Researcher: The target is an SH3 domain-containing protein from Nonomuraea, possibly just one domain of it: MKTFQTLAAAAVITAAAFAGAPAANAATTSELGCPRPRVANVDTGYVTMVGSFNLKAGPYAGGRCAVITRLAKGTVLYVHCWVLNSYRTPWAYARVKGTGTHGWMSVDNVRYGKNLNFLKCPGSEL

The starting design is a 91-residue minibinder: MTMREFLKLVIEEFKKRLKKEMDEEAREKLREVIAAIEKAIRGAKGEKFNVIDVRRVVRKSEKVLKMDVSDDLKEDLEQLIEELFALMASM

The two are predicted to dock like this:
């Protein structure tokens, strides 16, 4: 195949050989095993939950990062910023509408609302 | 070439692939990839893409990669996915 190679000439990306992702690990449910990028409230828009999922203390699925609270389908989140985690999956840091509760949500679990500029967090490299 | 132009070329190539022999389930999933790319283009403001839409293209593409499709299509999907990871990293 060579259909798209002219675009790839600018990319210098090292593909990480992903092995041994932590699955369910009770020893990593504490905040000590959960990376927390620096965040900032730099975005003005919102997303809406497409199902019931846990708001997390950091941008990783599973037991690695503690659950802050479970959010119901339809919950509105005011997005502050987003990161790619070390598995190259994007997560948003957000505040739950009507509360002071902040946390991380996978973008897989939301739909776009309005006014998002999709600005990365200051500590977006993990 | 801009990311918008690249994605339009991908759409054209994948539409051509739909006219070739392939499993009907794979054909339906490839249509979903095309639709996801079209949505990402519609949601973009110039070259500023919506990360939610870009992630959806990656997920849909990964599903087709796991199916019994031609090596040429797998190579195109892998290239698309890597270009989209580079885009998200550079946002």
């Amino acid at each position: 195949m060579k259909t798209f190679q002219t675009l790839a000439a600018a990319a210098v990306i090292t593909a990480a050989a992903f092995a041994g992702a932590p699955a369910a690990n009770a020893a990593t449910t504490s905040e000590l095993g959960c990376p927390r990028p620096r965040v900032a409230n730099v975005d003005t828009g919102y997303v809406t939950m497409v199902g019931s999922f846990n708001l997390k203390a950091g941008p990783y699925a599973g037991g690695r990062c503690a659950v802050i609270t479970r959010l119901a389908k339809g919950t509105v989140l005011y997005v502050h910023c987003w990161v790619l985690n070390s598995y190259r999956t994007p997560w948003a840091y957000a505040r739950v509408k009507g509360t002071g509760t902040h946390g991380w949500m996978s973008v897989d679990n939301v739909r776009y609302g309005k006014n998002l500029n999709f600005l990365k967090c200051p500590g977006s490299e993990l | 070439m801009t990311m918008r132009e690249f994605l339009k070329l991908v759409i054209e190539e994948f539409k051509k692939r739909l006219k070739k022999e392939m499993d009907e389930e794979a054909r339906e999933k490839l249509r979903e990839v095309i639709a996801a790319i079209e949505k990402a283009i519609r949601g973009a403001k110039g070259e500023k893409f919506n990360v939610i839409d870009v992630r959806r293209v990656v997920r849909k593409s990964e599903k087709v990669l796991k199916m019994d499709v031609s090596d040429d299509l797998k190579e195109d999907l892998e290239q698309l996915i890597e270009e989209l990871f580079a885009l998200m990293a550079s946002m």

How does it sit?

Modeller: All structures and binding effects here are predictions from modelled interfaces, not measurements. Binder helix 3 lies against target Trp82, Pro90, Val107, Asp108, Tyr112 and Phe118. Helix 4 reaches target Leu84, Arg88 and Lys120. Helices 1 and 4 also meet the target's N-terminal stretch around Phe4.

Researcher: The first mutant has Val10 to Ser, Glu13 to Gln, Glu82 to His and Ala86 to Met. Val10 and Glu13 touch target Phe4, Glu82 forms a salt bridge with target Arg88, and Ala86 has no steady contact.

Modeller: It ranks far worse than the start, with no reliable pose. Losing the charge opposite Arg88 may matter, but the four mutations can't be separated.

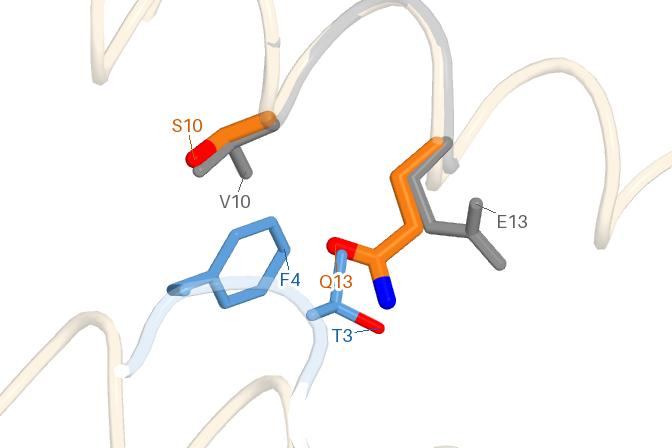
Glu13 to Gln and Val10 to Ser near target Thr3 and Phe4, with old side chains gray, new ones orange and target residues blue. Here and below, any dashes link polar atoms that lie close in one sampled model; some don't hold up in repeat predictions, and the text doesn't count them.

Researcher: What about Leu9 to Phe, Val10 to Ile, Glu82 to Arg and Met88 to Leu? The first two lie by target Phe4, Glu82 pairs with target Arg88, and Met88 rests on target Leu84.

Modeller: This is computed to be strongly unfavorable, and its placement is uncertain. Arginine at 82 would face another positive charge, which could contribute.

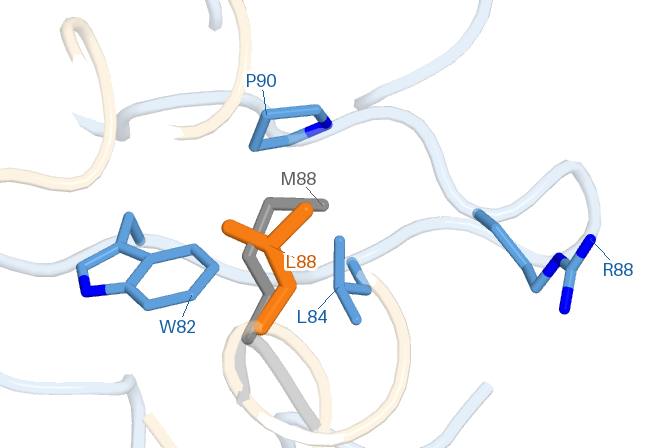
Met88 to Leu, overlaid beside target Trp82, Leu84, Arg88 and Pro90.

Researcher: Next come Asp76 to Ser, Glu82 to Asp, Glu83 to Arg and Met88 to Leu. The originals meet target Phe4, Arg88, Ala8 and Leu84, respectively.

Modeller: The mutant ranks far worse and has no trustworthy pose. Aspartate keeps the charge but may be too short for Arg88, though any of the four could be responsible.

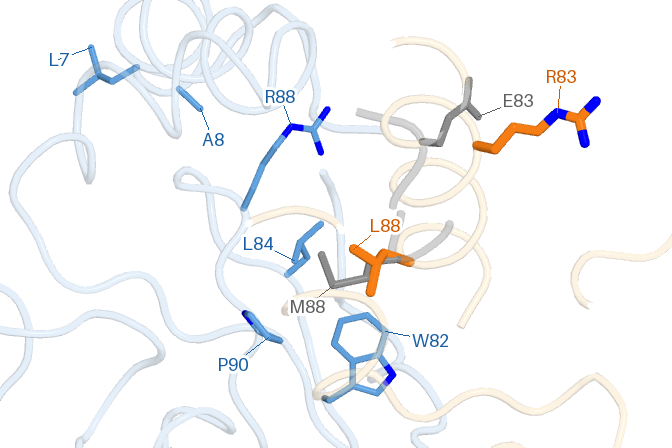
Met88 to Leu and Glu83 to Arg, with target Leu7, Ala8, Leu84 and Arg88.

Researcher: Take Arg55 to Asn, Met67 to Tyr, Asp76 to Asn and Phe85 to Tyr. Arg55 touches target Pro90 and Val107 and pairs with Asp108. Met67 has no steady partner, while Asp76 and Phe85 contact target Phe4 and Arg88, respectively.

Modeller: It ranks about level, so the start stays. Asn55 keeps the packing and hydrogen-bonds to target Asp108, while binder Arg59 takes over the salt bridge and hydrogen-bonds to target Thr89. The other three positions keep their roles.

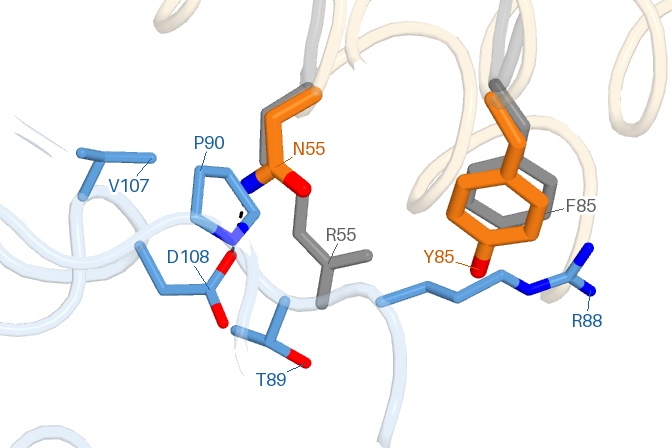
Arg55 to Asn and Phe85 to Tyr, with target Arg88, Pro90, Val107 and Asp108.

Researcher: And Arg55 to Asn with Phe6 to Tyr? Phe6 lies against target Phe4 and Leu7.

Modeller: That ranks better and becomes the best design so far. Binder Tyr6 has no steady contact, and Glu13 leaves target Phe4. Asn55 and Arg59 form the same network around target Asp108, perhaps because the smaller asparagine makes room. That network also appeared without a gain, so neither mutation gets sole credit.

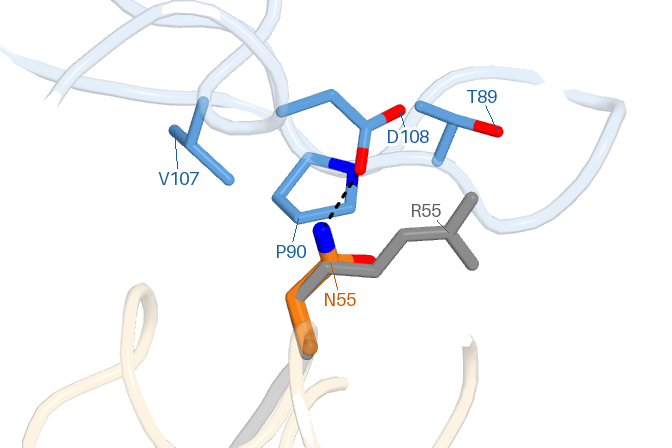
Arg55 to Asn among target Thr89, Pro90, Val107 and Asp108.

Researcher: On that background, consider Leu9 to Ala, Val10 to Ala, Asp76 to Asn and Ile81 to Lys. None of these positions now touches the target steadily.

Modeller: The set is computed to be favorable, and all four carry forward into the best design so far. The new residues make no steady contacts either, so the interface doesn't explain the gain.

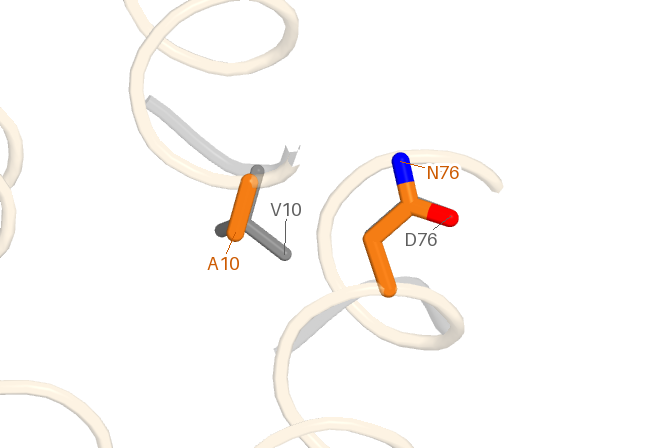
Asp76 to Asn and Val10 to Ala, with no target residue close enough to draw.

Researcher: How about Phe49 to Ala and Glu82 to Ile? Phe49 grazes target Phe118, and Glu82 holds target Arg88.

Modeller: The pair ranks far worse. The pose moves and Ile82 loses Arg88, while Ala49 still grazes Phe118. The missing salt bridge is a likely contributor.

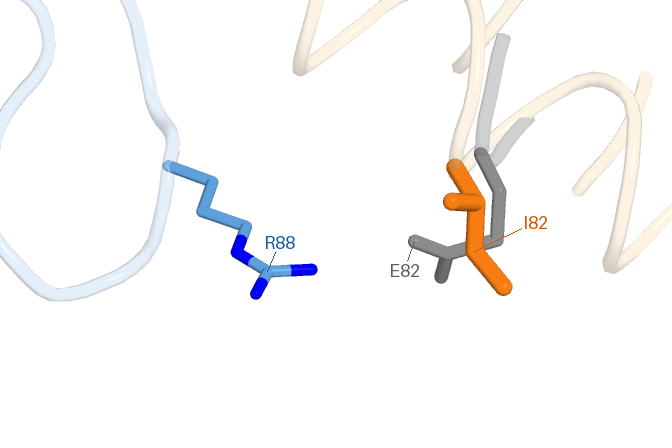
Glu82 to Ile beside target Arg88.

Researcher: Met3 to Tyr and Lys63 to Ala change two residues without steady target contacts.

Modeller: They are computed to be roughly neutral and aren't kept. Both stay off the interface, though binder Tyr6 now touches target Leu7.

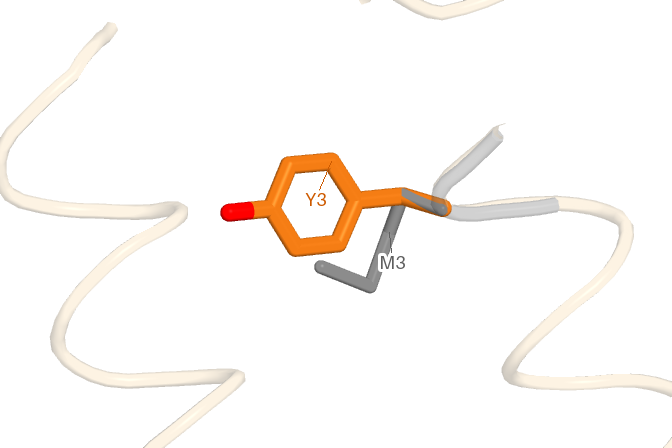
Met3 to Tyr, with no target residue in range.

Researcher: Then Val51 to Asn, Ile52 to Leu, Glu82 to Asp and Ala89 to Gly? Val51 sits on target Trp82, Pro90 and Phe118, and Ile52 on target Val107, Val110, Tyr112 and Phe118. Glu82 pairs with target Arg88, and Ala89's backbone bonds to target Lys120.

Modeller: This is predicted to be very unfavorable, with no dependable pose. A polar asparagine probably suits that hydrophobic patch poorly, but the shorter acid and the other mutations could share the blame.

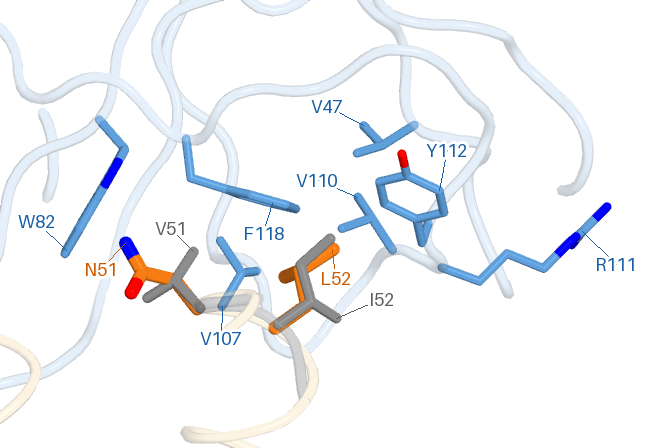
Ile52 to Leu and Val51 to Asn, overlaid near target Trp82, Val107, Tyr112 and Phe118.

Researcher: Another has Phe49 to Trp, Arg56 to Ala, Phe85 to Arg and Met88 to Gln. Phe49 skims target Phe118, Arg56 has no steady partner, Phe85 leans on target Arg88, and Met88 covers target Leu84 and Pro90.

Modeller: It ranks worse, in a shifted pose. Arg85 hydrogen-bonds to target Arg88's backbone, Gln88 trades target Pro90 for Trp82, and binder Arg59 loses target Thr89. The new bond may not repay the altered packing.

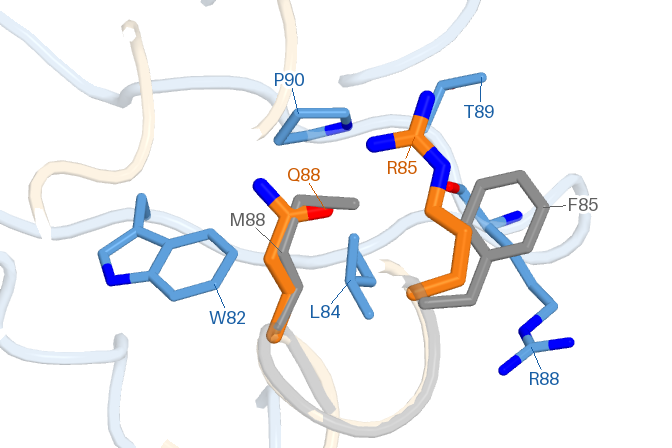
Met88 to Gln and Phe85 to Arg, with target Trp82, Leu84, Arg88 and Pro90.

Researcher: What of Val54 to Ile, off the interface, with Phe85 to Tyr, against target Arg88?

Modeller: The ranking is essentially unchanged, and neither is kept. Ile54 finds no partner, and Tyr85 still lies on Arg88, as expected when the ring is retained.

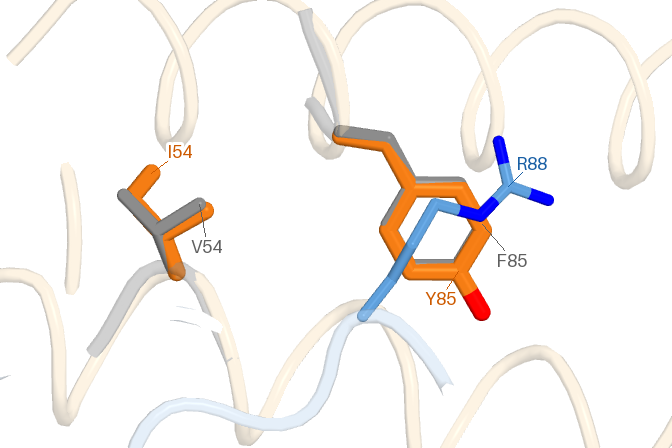
Phe85 to Tyr and Val54 to Ile, with target Arg88.

Researcher: Now Ile52 to Met, Asn55 to Phe, Arg56 to Phe and Met91 to Ala. Ile52 occupies the hydrophobic patch, Asn55 bonds to target Asp108, Arg56 lacks a partner, and Met91 touches target Trp82.

Modeller: Together they are computed to be strongly unfavorable, and the binder shifts. Met52 loses target Val107 while gaining Arg111, Phe55 cannot hydrogen-bond to target Asp108, and Ala91 swaps target Trp82 for a backbone bond to Lys120. Binder Met88 and Arg59 also lose contacts, suggesting a widely disturbed fit.

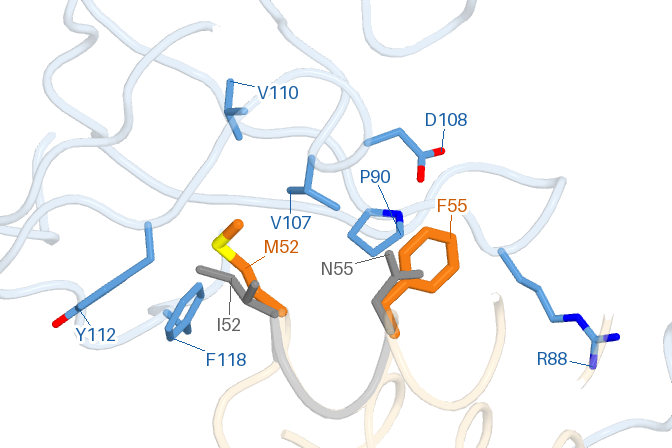
Ile52 to Met and Asn55 to Phe, with target Pro90, Val107, Asp108 and Tyr112.

Researcher: Suppose Met3 to Tyr, away from the target, joins Phe85 to Tyr, beside target Arg88.

Modeller: That ranks about the same and isn't adopted. Contacts at both positions are unchanged, so the hydroxyl at 85 seems to add little.

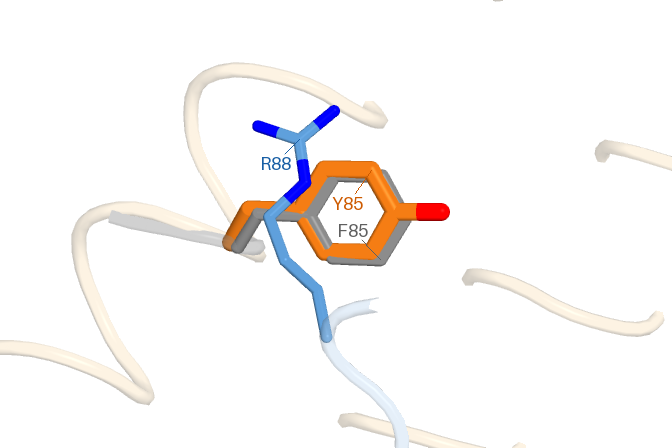
Phe85 to Tyr next to target Arg88.

Researcher: And Glu82 to Asp with Phe85 to Tyr, where both originals contact target Arg88?

Modeller: This one ranks worse. Tyr85 keeps its contact, but Asp82 loses the salt bridge. Since tyrosine was tolerated elsewhere, the likely cause is aspartate being one carbon shorter.

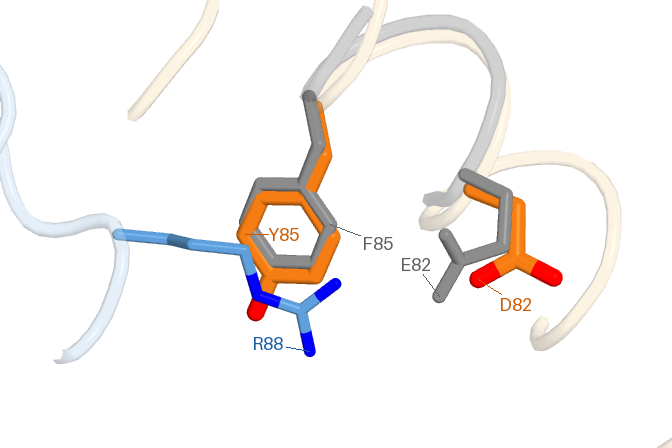
Phe85 to Tyr and Glu82 to Asp around target Arg88.

Researcher: What about Ala89 to Leu and Met91 to Glu? Ala89's backbone bonds to target Lys120, and Met91 rests on target Trp82.

Modeller: The result is computed to be unfavorable. Leu89 keeps the bond and gains target Leu84, but Glu91 only brushes target Trp82 and Lys120, and binder Met88 loses target Pro90. The lost nonpolar packing may outweigh the addition.

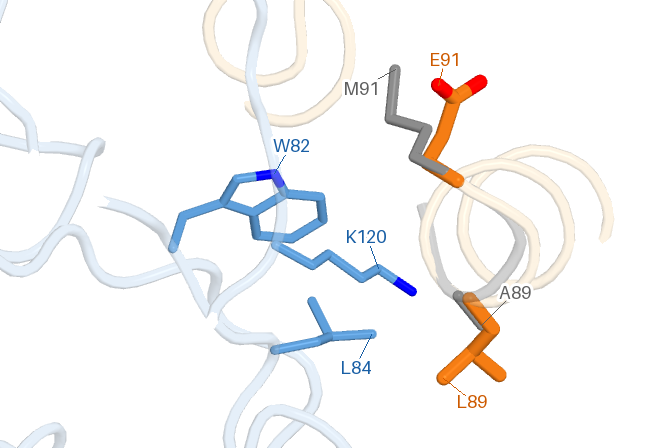
Met91 to Glu and Ala89 to Leu, with target Trp82, Leu84 and Lys120.

Researcher: Consider Phe49 to Met, at the edge of target Phe118, and Met88 to Trp, on target Leu84 and Pro90.

Modeller: The mutant ranks worse. Met49 still skims Phe118 and Trp88 adds target Trp82, but binder Arg59 loses its bond to target Thr89. The bulky ring may unsettle the fit, though position 49 could also matter.

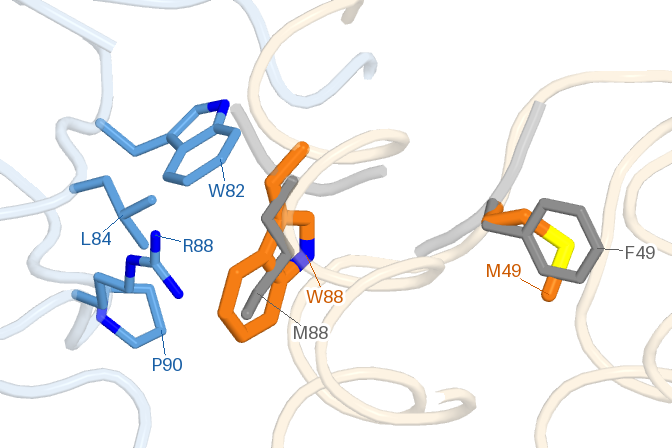
Met88 to Trp and Phe49 to Met, with target Trp82, Leu84, Arg88 and Pro90.

Researcher: Take Phe49 to Leu, Asn50 to Gly, Arg59 to Val and Met88 to Gln. The first two border target Phe118, Arg59 holds target Thr89 and Asp108, and Met88 meets target Leu84 and Pro90.

Modeller: It ranks far worse, with no convincing placement. Valine cannot make either of Arg59's polar bonds, one plausible cause among several.

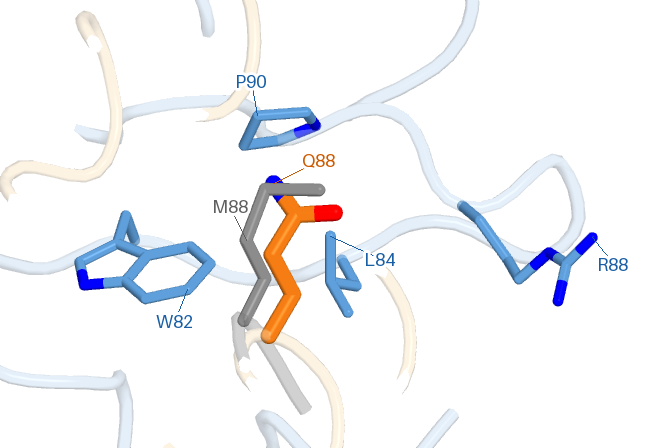
Met88 to Gln, overlaid near target Trp82, Leu84, Arg88 and Pro90.

Researcher: How do Asn55 to Gln and Phe85 to Lys fare? The originals bond to target Asp108 and lie on target Arg88, respectively.

Modeller: They are computed to be unfavorable. Gln55 keeps its bond, but Lys85 puts a positive charge near Arg88. The pose moves, binder Ile52 loses target Val107, and binder Arg59 loses target Thr89. Repulsion, the longer amide or both may be responsible.

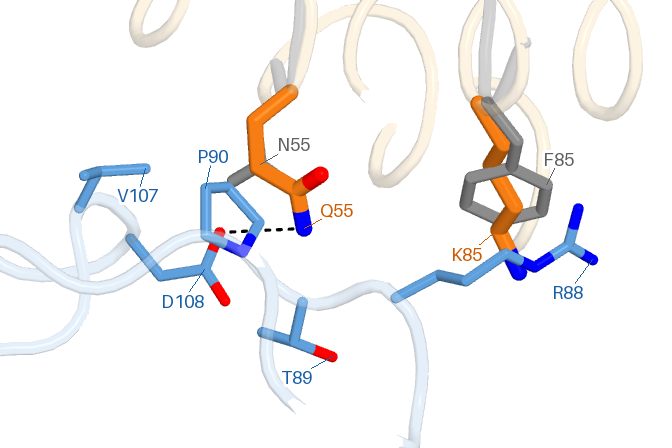
Asn55 to Gln and Phe85 to Lys, with target Arg88, Thr89, Val107 and Asp108.

Researcher: Which design is best overall?

Modeller: The one with Phe6 to Tyr, Leu9 to Ala, Val10 to Ala, Arg55 to Asn, Asp76 to Asn and Ile81 to Lys. It ranks better than the start, with a confidently predicted interface: MTMREYLKAAIEEFKKRLKKEMDEEAREKLREVIAAIEKAIRGAKGEKFNVIDVNRVVRKSEKVLKMDVSDDLKENLEQLKEELFALMASM

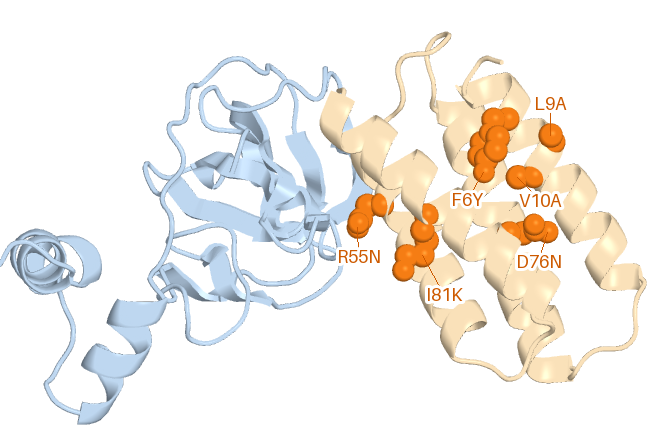
The whole final complex, target pale blue and binder pale orange, with side chains that differ from the start as orange spheres.

Researcher: What does this target want from a binder?

Modeller: The predictions favor compact hydrophobic residues at binder 51 and 52, against the patch around target Trp82, Tyr112 and Phe118. They favor Asn55 and Arg59 around target Asp108, and both Glu82 and a Phe or Tyr at 85 against target Arg88. Methionines at 88 and 91 cover target Leu84, Pro90 and Trp82, while the nearby backbone bonds to target Lys120. Steady contact with the target's N-terminal stretch seems dispensable.

They disfavor shortening or removing the acid at 82, positive charges near target Arg88, and polar or bulky replacements for those methionines. Most of these preferences are inferred from combined mutations, with the clearest evidence for glutamate's reach at 82.